Scientist: The target is a PaaI family thioesterase from Nocardioides. Where is the site?

Colleague: It spans a strand near the target's C-terminus, the N-terminal helix, and a second helix with its following loop. All structures and outcomes here are computed rather than measured, with each change's effect inferred from the predicted interface.

Scientist: Here is the target: MTTEVSDELVGWFNALPISELLGLRCVEVRSDGALVEVHVQDCHRNPDGHVSGAVIAGAADVAAGIAVTGATGQDSATGDLSVHFLAPARSGPLRVEVEILRRGRRTCVPQVKVFDGTGRLCAAATGTWMLRDQPIEVG

And the starting binder: SKTFTIKAEEGDTLSDLWKKAKKVLAKELGLKSTDELDNILWMYLKKKNVIVGADKKTGEIYRHLVQ

Backbone model:
Amino acid sequence: MTTEVSDELVGWFNALPISELLGLRCVEVRSDGALVEVHVQDCHRNPDGHVSGAVIAGAADVAAGIAVTGATGQDSATGDLSVHFLAPARSGPLRVEVEILRRGRRTCVPQVKVFDGTGRLCAAATGTWMLRDQPIEVG
Amino acid sequence: SKTFTIKAEEGDTLSDLWKKAKKVLAKELGLKSTDELDNILWMYLKKKNVIVGADKKTGEIYRHLVQ
């Protein structure tokens, strides 16, 4: 994927209201994956100081979506997502690494790994995205 | 980049307009069918009413102005 194409997708993603809410910043979109950071804010933390599992799951879902868009050029909806919480995440920024495992005619399967600021693998996810027969709508 | 115009007919959905944009681009590129456009990343710019196709390999931008 060329720099111009990826820059347009990154700019669109970073301006989404959900990206602002969750502290997301897309660093890179490829035809086979994406890299998204979670810039952790106090409102993202549980009372014990760890990053909320809800924030991690939300980040995984949204990051997988941009990777699916980069791979397919289509709008999509989450069909299912399974998240495994493997270790507490305290240090930010979180790194959300997405790889596209399979692209079907109507579906796309991403794999997500979430690392905290120390490089510890904190969560892993996979799921199925249902492709819509239309492009993404941008603002 | 290159610019084309596609005509919106009454009742066209975004999917219908997207199909029209794909047909225009396939013809421009001399392709046998729209199935050969897998390298094109598509976006609809709602404010400008434009369907954009971007070639993921070359970076070429194709703009389809919706009439």

How do they meet?

Colleague: The binder's second strand pairs with the target's I136 and V138 through backbone hydrogen bonds, while its first helix covers the target's D133 to P135.

Scientist: The first mutant combines L14T and K57M. L14 rests against the target's Q134, P135 and E137; K57 has no steady contact. Do they weaken the interaction?

Colleague: Yes, greatly, in the prediction, which cannot place the binder reliably. Threonine may be too small and polar to replace that leucine.

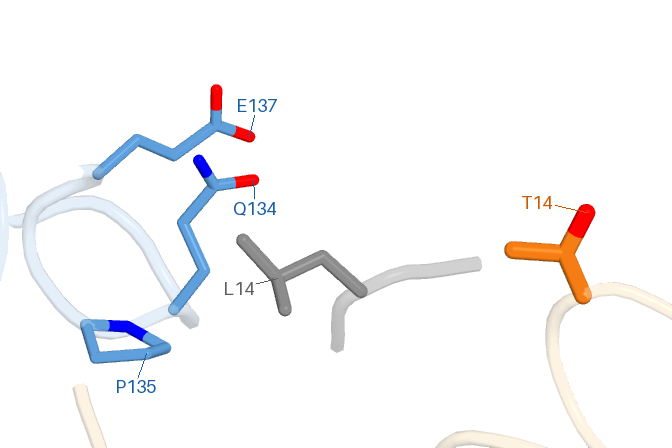
L14T overlaid on the earlier pose near Q134, P135 and E137, with the old side chain gray, the new orange and target residues blue. The close-ups each come from a single predicted structure, whose polar contacts are dashed; the text follows the consensus of the predictions, so the two can differ.

Scientist: K19 forms a salt bridge with the target's D133, and G59 grazes its T2. Do K19R and G59A favour binding or disfavour it?

Colleague: They strongly disfavour predicted binding, leaving the pose uncertain. Arginine keeps the charge, so its shape or the loss of glycine's flexibility may matter.

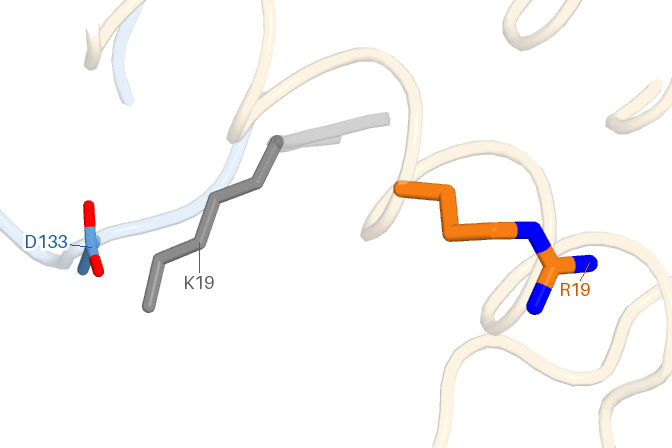
K19R overlaid on the earlier pose, beside target D133.

Scientist: L14Y replaces that same leucine, and W42Q a strand residue brushing the target's G73, P135 and I136. Their effect?

Colleague: Negative, and heavily so: no dependable complex is predicted. Tyrosine may be too bulky, or the fold may need tryptophan.

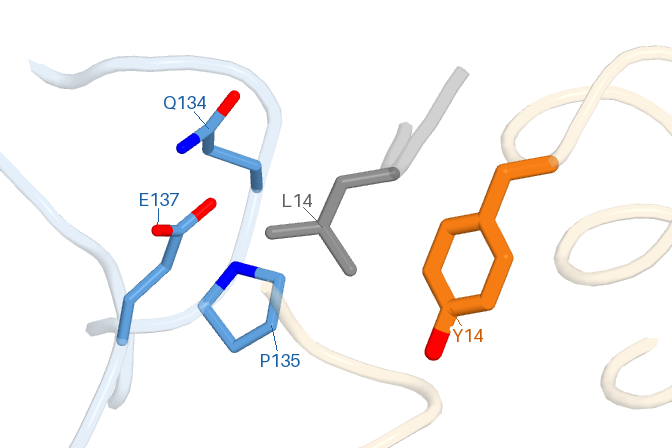
L14Y overlaid on the earlier pose, near target Q134, P135 and E137.

Scientist: Is the binder improved by L14S with S15T? S15 hydrogen-bonds to the side chain and backbone of the target's D133.

Colleague: It appears not; predicted binding is far worse, with no settled pose. Serine gives up leucine's hydrophobic surface, though threonine's branching could also disturb the helix.

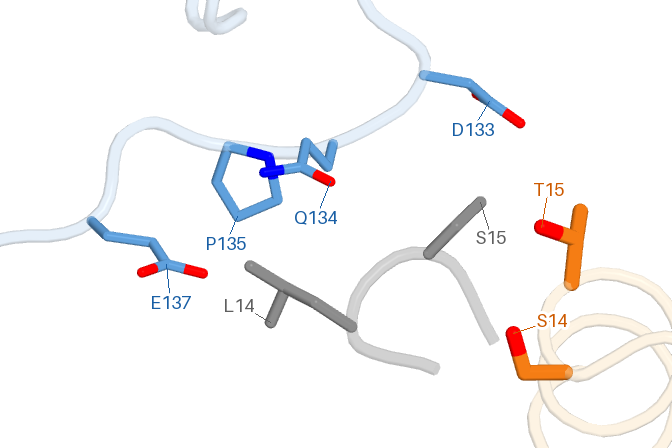
L14S and S15T overlaid on the earlier pose, along target D133 to P135 and E137.

Scientist: M43 touches the target's E8, L9, I136 and V138. K56 hydrogen-bonds to its A71 backbone, near the like-charged R103. Do M43L and K56R weaken the interaction?

Colleague: No, the predicted interaction is essentially unaffected, so the starting design stays. L43 meets the target's V5, E8 and V138, while R56 reaches its S31 and G70 backbone. Gains and losses may cancel.

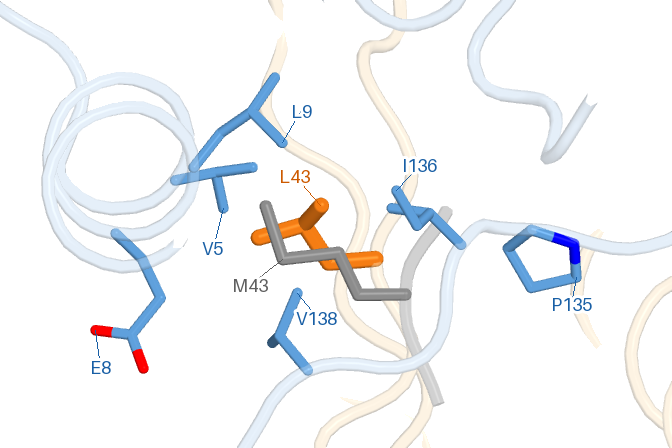
M43L among target V5, E8, L9, I136 and V138.

Scientist: L41 lies against the target's V5 and G73, and L45 against V138. Do L41Y and L45R favour binding?

Colleague: They disfavour it in the prediction. Y41 hydrogen-bonds to the target's T69 backbone and R45 pairs with its E8, but the K19 salt bridge and M43's contact with target I136 disappear. The larger residues may shift the binder.

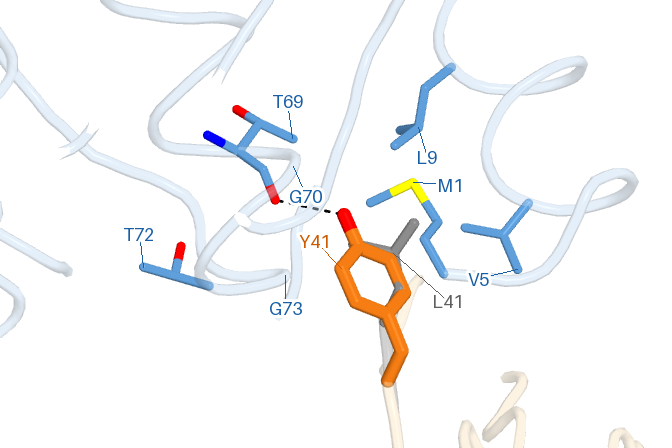
L41Y near target V5, L9, T69, G70 and G73.

Scientist: What's the effect of S15K with W18K? S15 bonds to the target's D133, and W18 covers its Q74 and D133 to P135.

Colleague: Very negative, with no trustworthy placement predicted. Lysines might seem to suit an aspartate, but probably replace neither serine's short hydrogen bonds nor tryptophan's nonpolar surface.

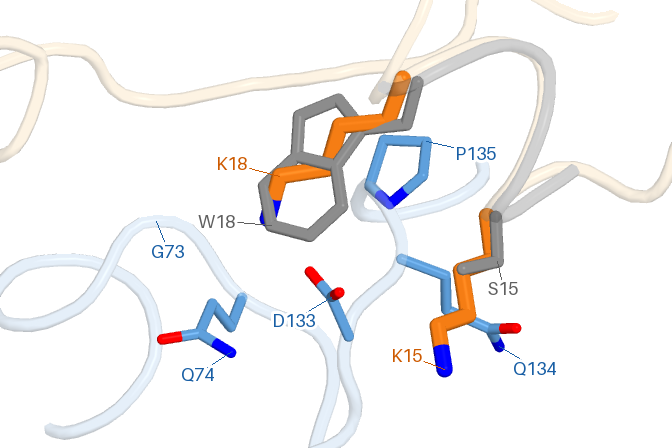
W18K and S15K near target Q74 and D133 to P135.

Scientist: Is the binder improved by D55E and K56F? D55 has no lasting contact, while K56 bonds to the target's A71 backbone.

Colleague: It appears not; predicted binding falls sharply and the pose is unresolved. Phenylalanine's side chain cannot donate a hydrogen bond, which may be the problem.

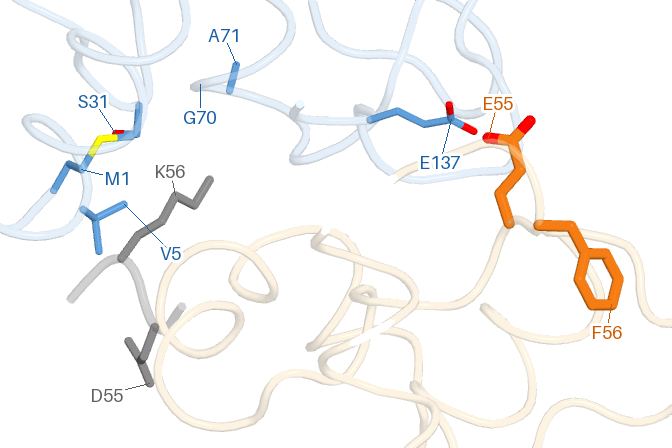
K56F and D55E overlaid on the earlier pose, near target M1, G70 and A71.

Scientist: M43I changes the methionine between the target's first helix and strand, and A54L enlarges a residue touching its V5. Do they weaken the interaction?

Colleague: Yes, they are predicted to. L54 adds the target's M1 and T2, but I43 loses E8 and the binder's L41 leaves V5. Crowding could explain it.

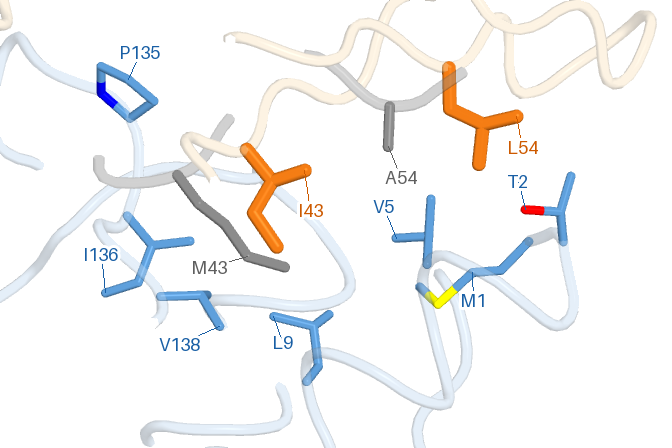
M43I and A54L near target M1, T2, V5, L9, I136 and V138.

Scientist: Do L45P and K57E favour binding or disfavour it? L45 leans on the target's V138, and K57 has no steady partner.

Colleague: They favour predicted binding, making this the best design so far, and both carry forward. P45 and E57 only skim the target's V138 and T2, but the binder's W42 gains backbone hydrogen bonds to G73 and I136. Proline may steady the strand's end, though neither substitution is isolated.

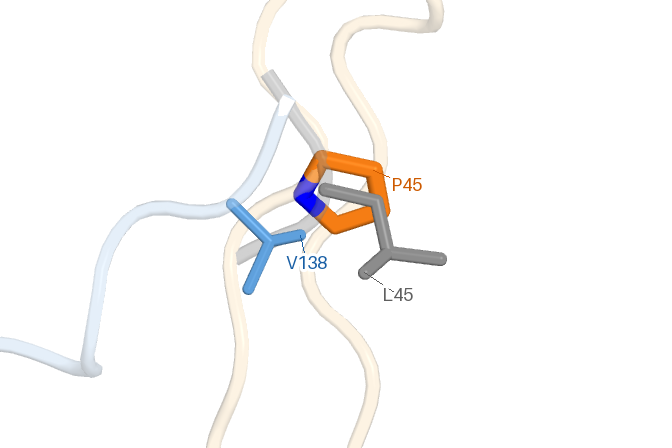
L45P beside target V138.

Scientist: On that design, L41 contacts the target's V5, L9 and G73, and M43 its I136. What's the effect of L41F with M43I?

Colleague: Strongly negative, as predicted against the best design so far. Both new residues touch more of the target, yet W42 loses its bond to target G73 and its contact with P135. Ring bulk or isoleucine's branching may displace the strand.

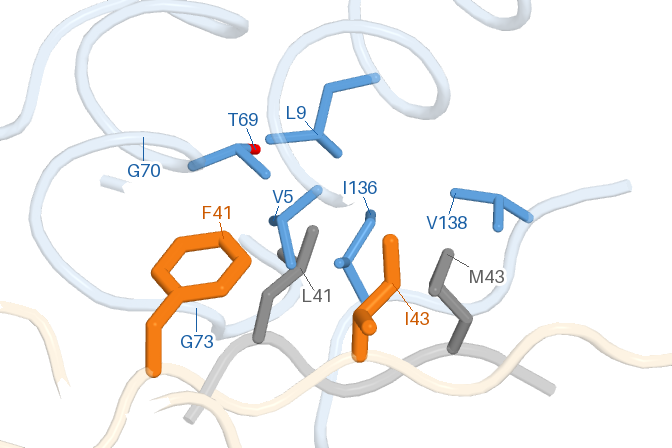
L41F and M43I near target V5, L9, G73, I136 and V138.

Scientist: Is the binder improved by A8K and K56R? A8 has no steady contact. K56 now touches the target's M1 and V5 and bonds to the backbone of T2, G70 and A71.

Colleague: It appears not; predicted binding worsens. K8 finds no partner. R56 keeps the bonds to target G70 and A71 but approaches the positive R103, and W42 loses its bond to G73. Arginine seemed tolerated earlier, so any cost probably depends on context.

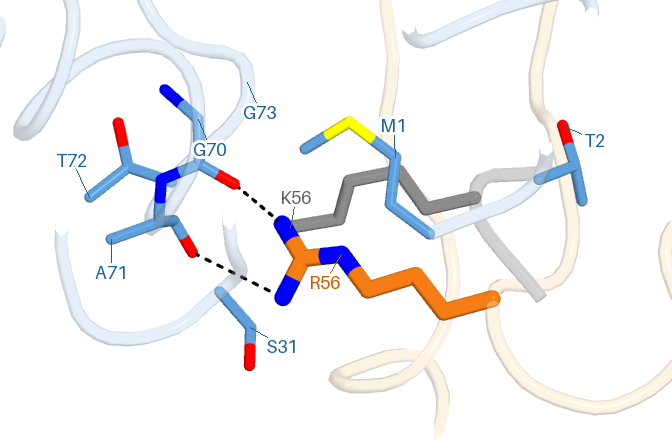
K56R near target M1, T2, S31, G70 and A71.

Scientist: W18 still covers the target's Q74 and D133 to P135, and E57 skims its T2. Do W18L and E57Y weaken the interaction?

Colleague: No, the predicted interaction tightens, and both are kept in the best design so far. L18 retains the target's D133 to P135, while Y57 meets M1 and hydrogen-bonds to S31. The binder's K22 now bonds to target Q74 and D133, perhaps using room that tryptophan vacates.

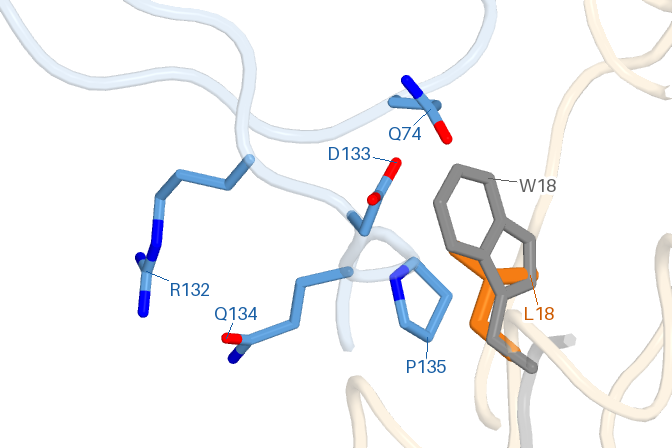
W18L beside target Q74 and D133 to P135.

Scientist: Do I51L and K56F favour binding? I51 just reaches the target's P135, and K56 still bonds to its G70 and A71 backbone.

Colleague: They strongly disfavour it, and the prediction finds no convincing pose. Both K56F mutants fare this way, suggesting that position needs a hydrogen-bond donor.

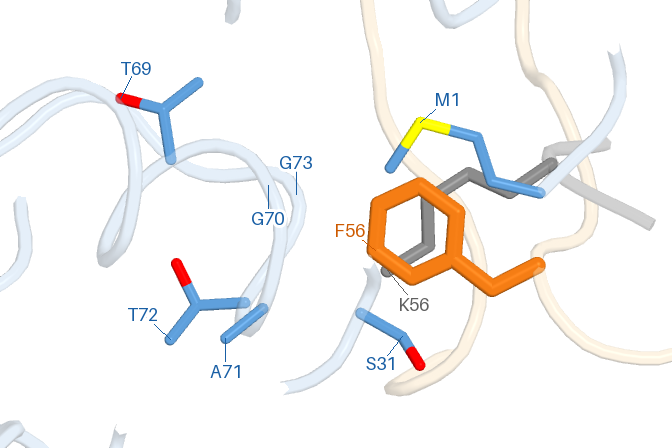
K56F near target M1, S31, G70 and A71.

Scientist: What's the effect of L18W with K19R? L18 contacts the target's D133 to P135, and K19 its D133.

Colleague: Sharply negative in the prediction. W18 regains the target's Q74 and R19 forms a salt bridge with D133, but K22 loses Q74, and the binder's D38 loses its salt bridge to R103. Tryptophan may crowd K22, though K19R also appears in an earlier poor mutant.

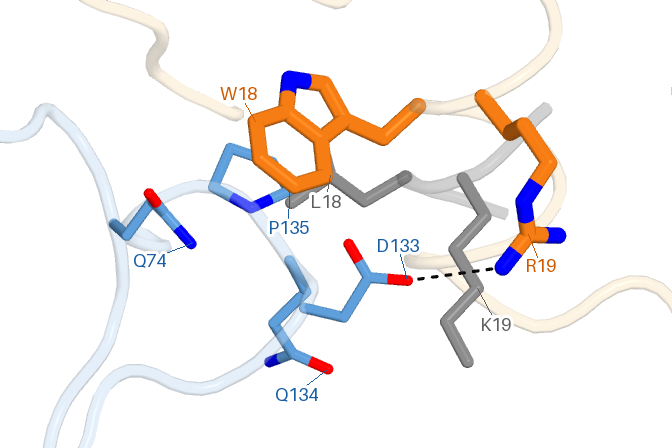
L18W and K19R near target Q74 and D133 to P135.

Scientist: Is the binder improved by K22F and L41H? K22 bonds to the target's Q74 and D133; L41 nestles against its V5, L9, G73 and I136.

Colleague: It appears not; predicted binding is much worse, and the placement doubtful. Phenylalanine cannot form a salt bridge, and histidine is probably too polar for that hydrophobic patch.

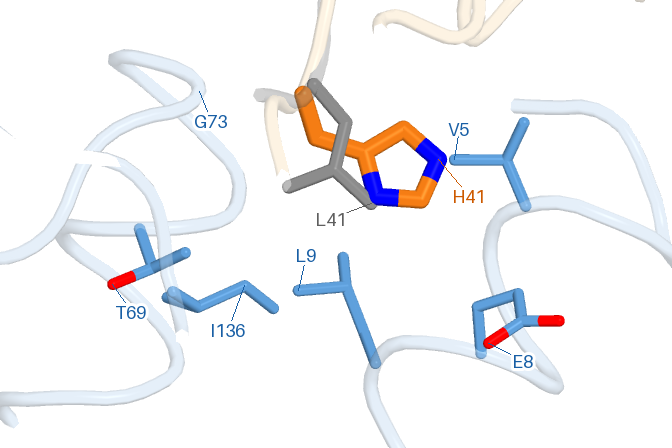
L41H overlaid on the earlier pose, among target V5, L9, G73 and I136.

Scientist: Do L18E and Y44I weaken the interaction? L18 sits by the target's D133, while Y44 lies over its P135 and E137 and pairs with the I136 and V138 backbone.

Colleague: Yes, severely, with no reliable arrangement predicted. Glutamate may repel the target's D133, and isoleucine lacks tyrosine's broad face.

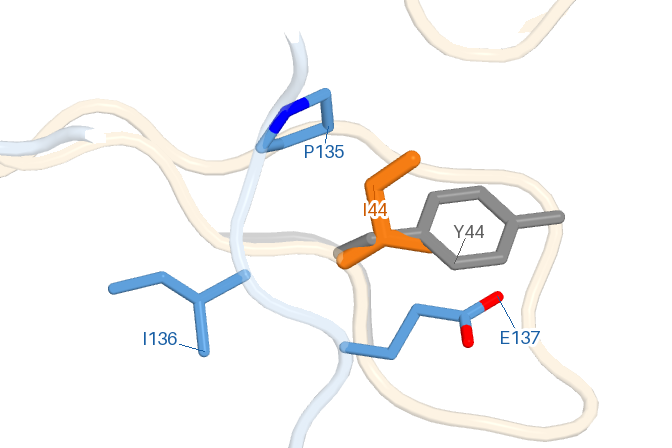
Y44I beside target P135, I136 and E137.

Scientist: Which design is best overall?

Colleague: The one carrying W18L, L45P and, by way of glutamate, K57Y. Its predicted binding is far better than the start's, with a confidently modelled interface.

Its sequence is: SKTFTIKAEEGDTLSDLLKKAKKVLAKELGLKSTDELDNILWMYPKKKNVIVGADKYTGEIYRHLVQ

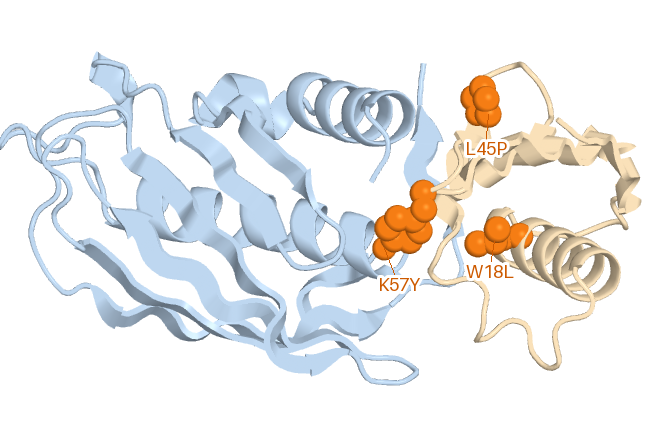
The final complex, with the target pale blue, the binder pale orange and side chains that differ from the start as orange spheres.

Scientist: So what does this target want?

Colleague: The predictions favour backbone pairing from binder W42, Y44 and K46 to the target's G73, I136 and V138, with L41 and M43 filling the neighbouring hydrophobic patch and proline at 45. On the binder's helix, they favour leucines at 14 and 18 over the target's P135, with small, polar S15 and lysines at 19 and 22 around D133. In the loop, they favour K56 bonding to the target's G70 and A71 backbone, and Y57 reaching M1 and S31.

Substitutions come in pairs, so individual preferences remain inferences. Still, the predictions argue against rings at 41, isoleucine at 43, phenylalanine at 56, arginine at 19, charge at 18, and smaller polar or aromatic residues at 14. They also discourage gaining contacts at the expense of the strand pairing.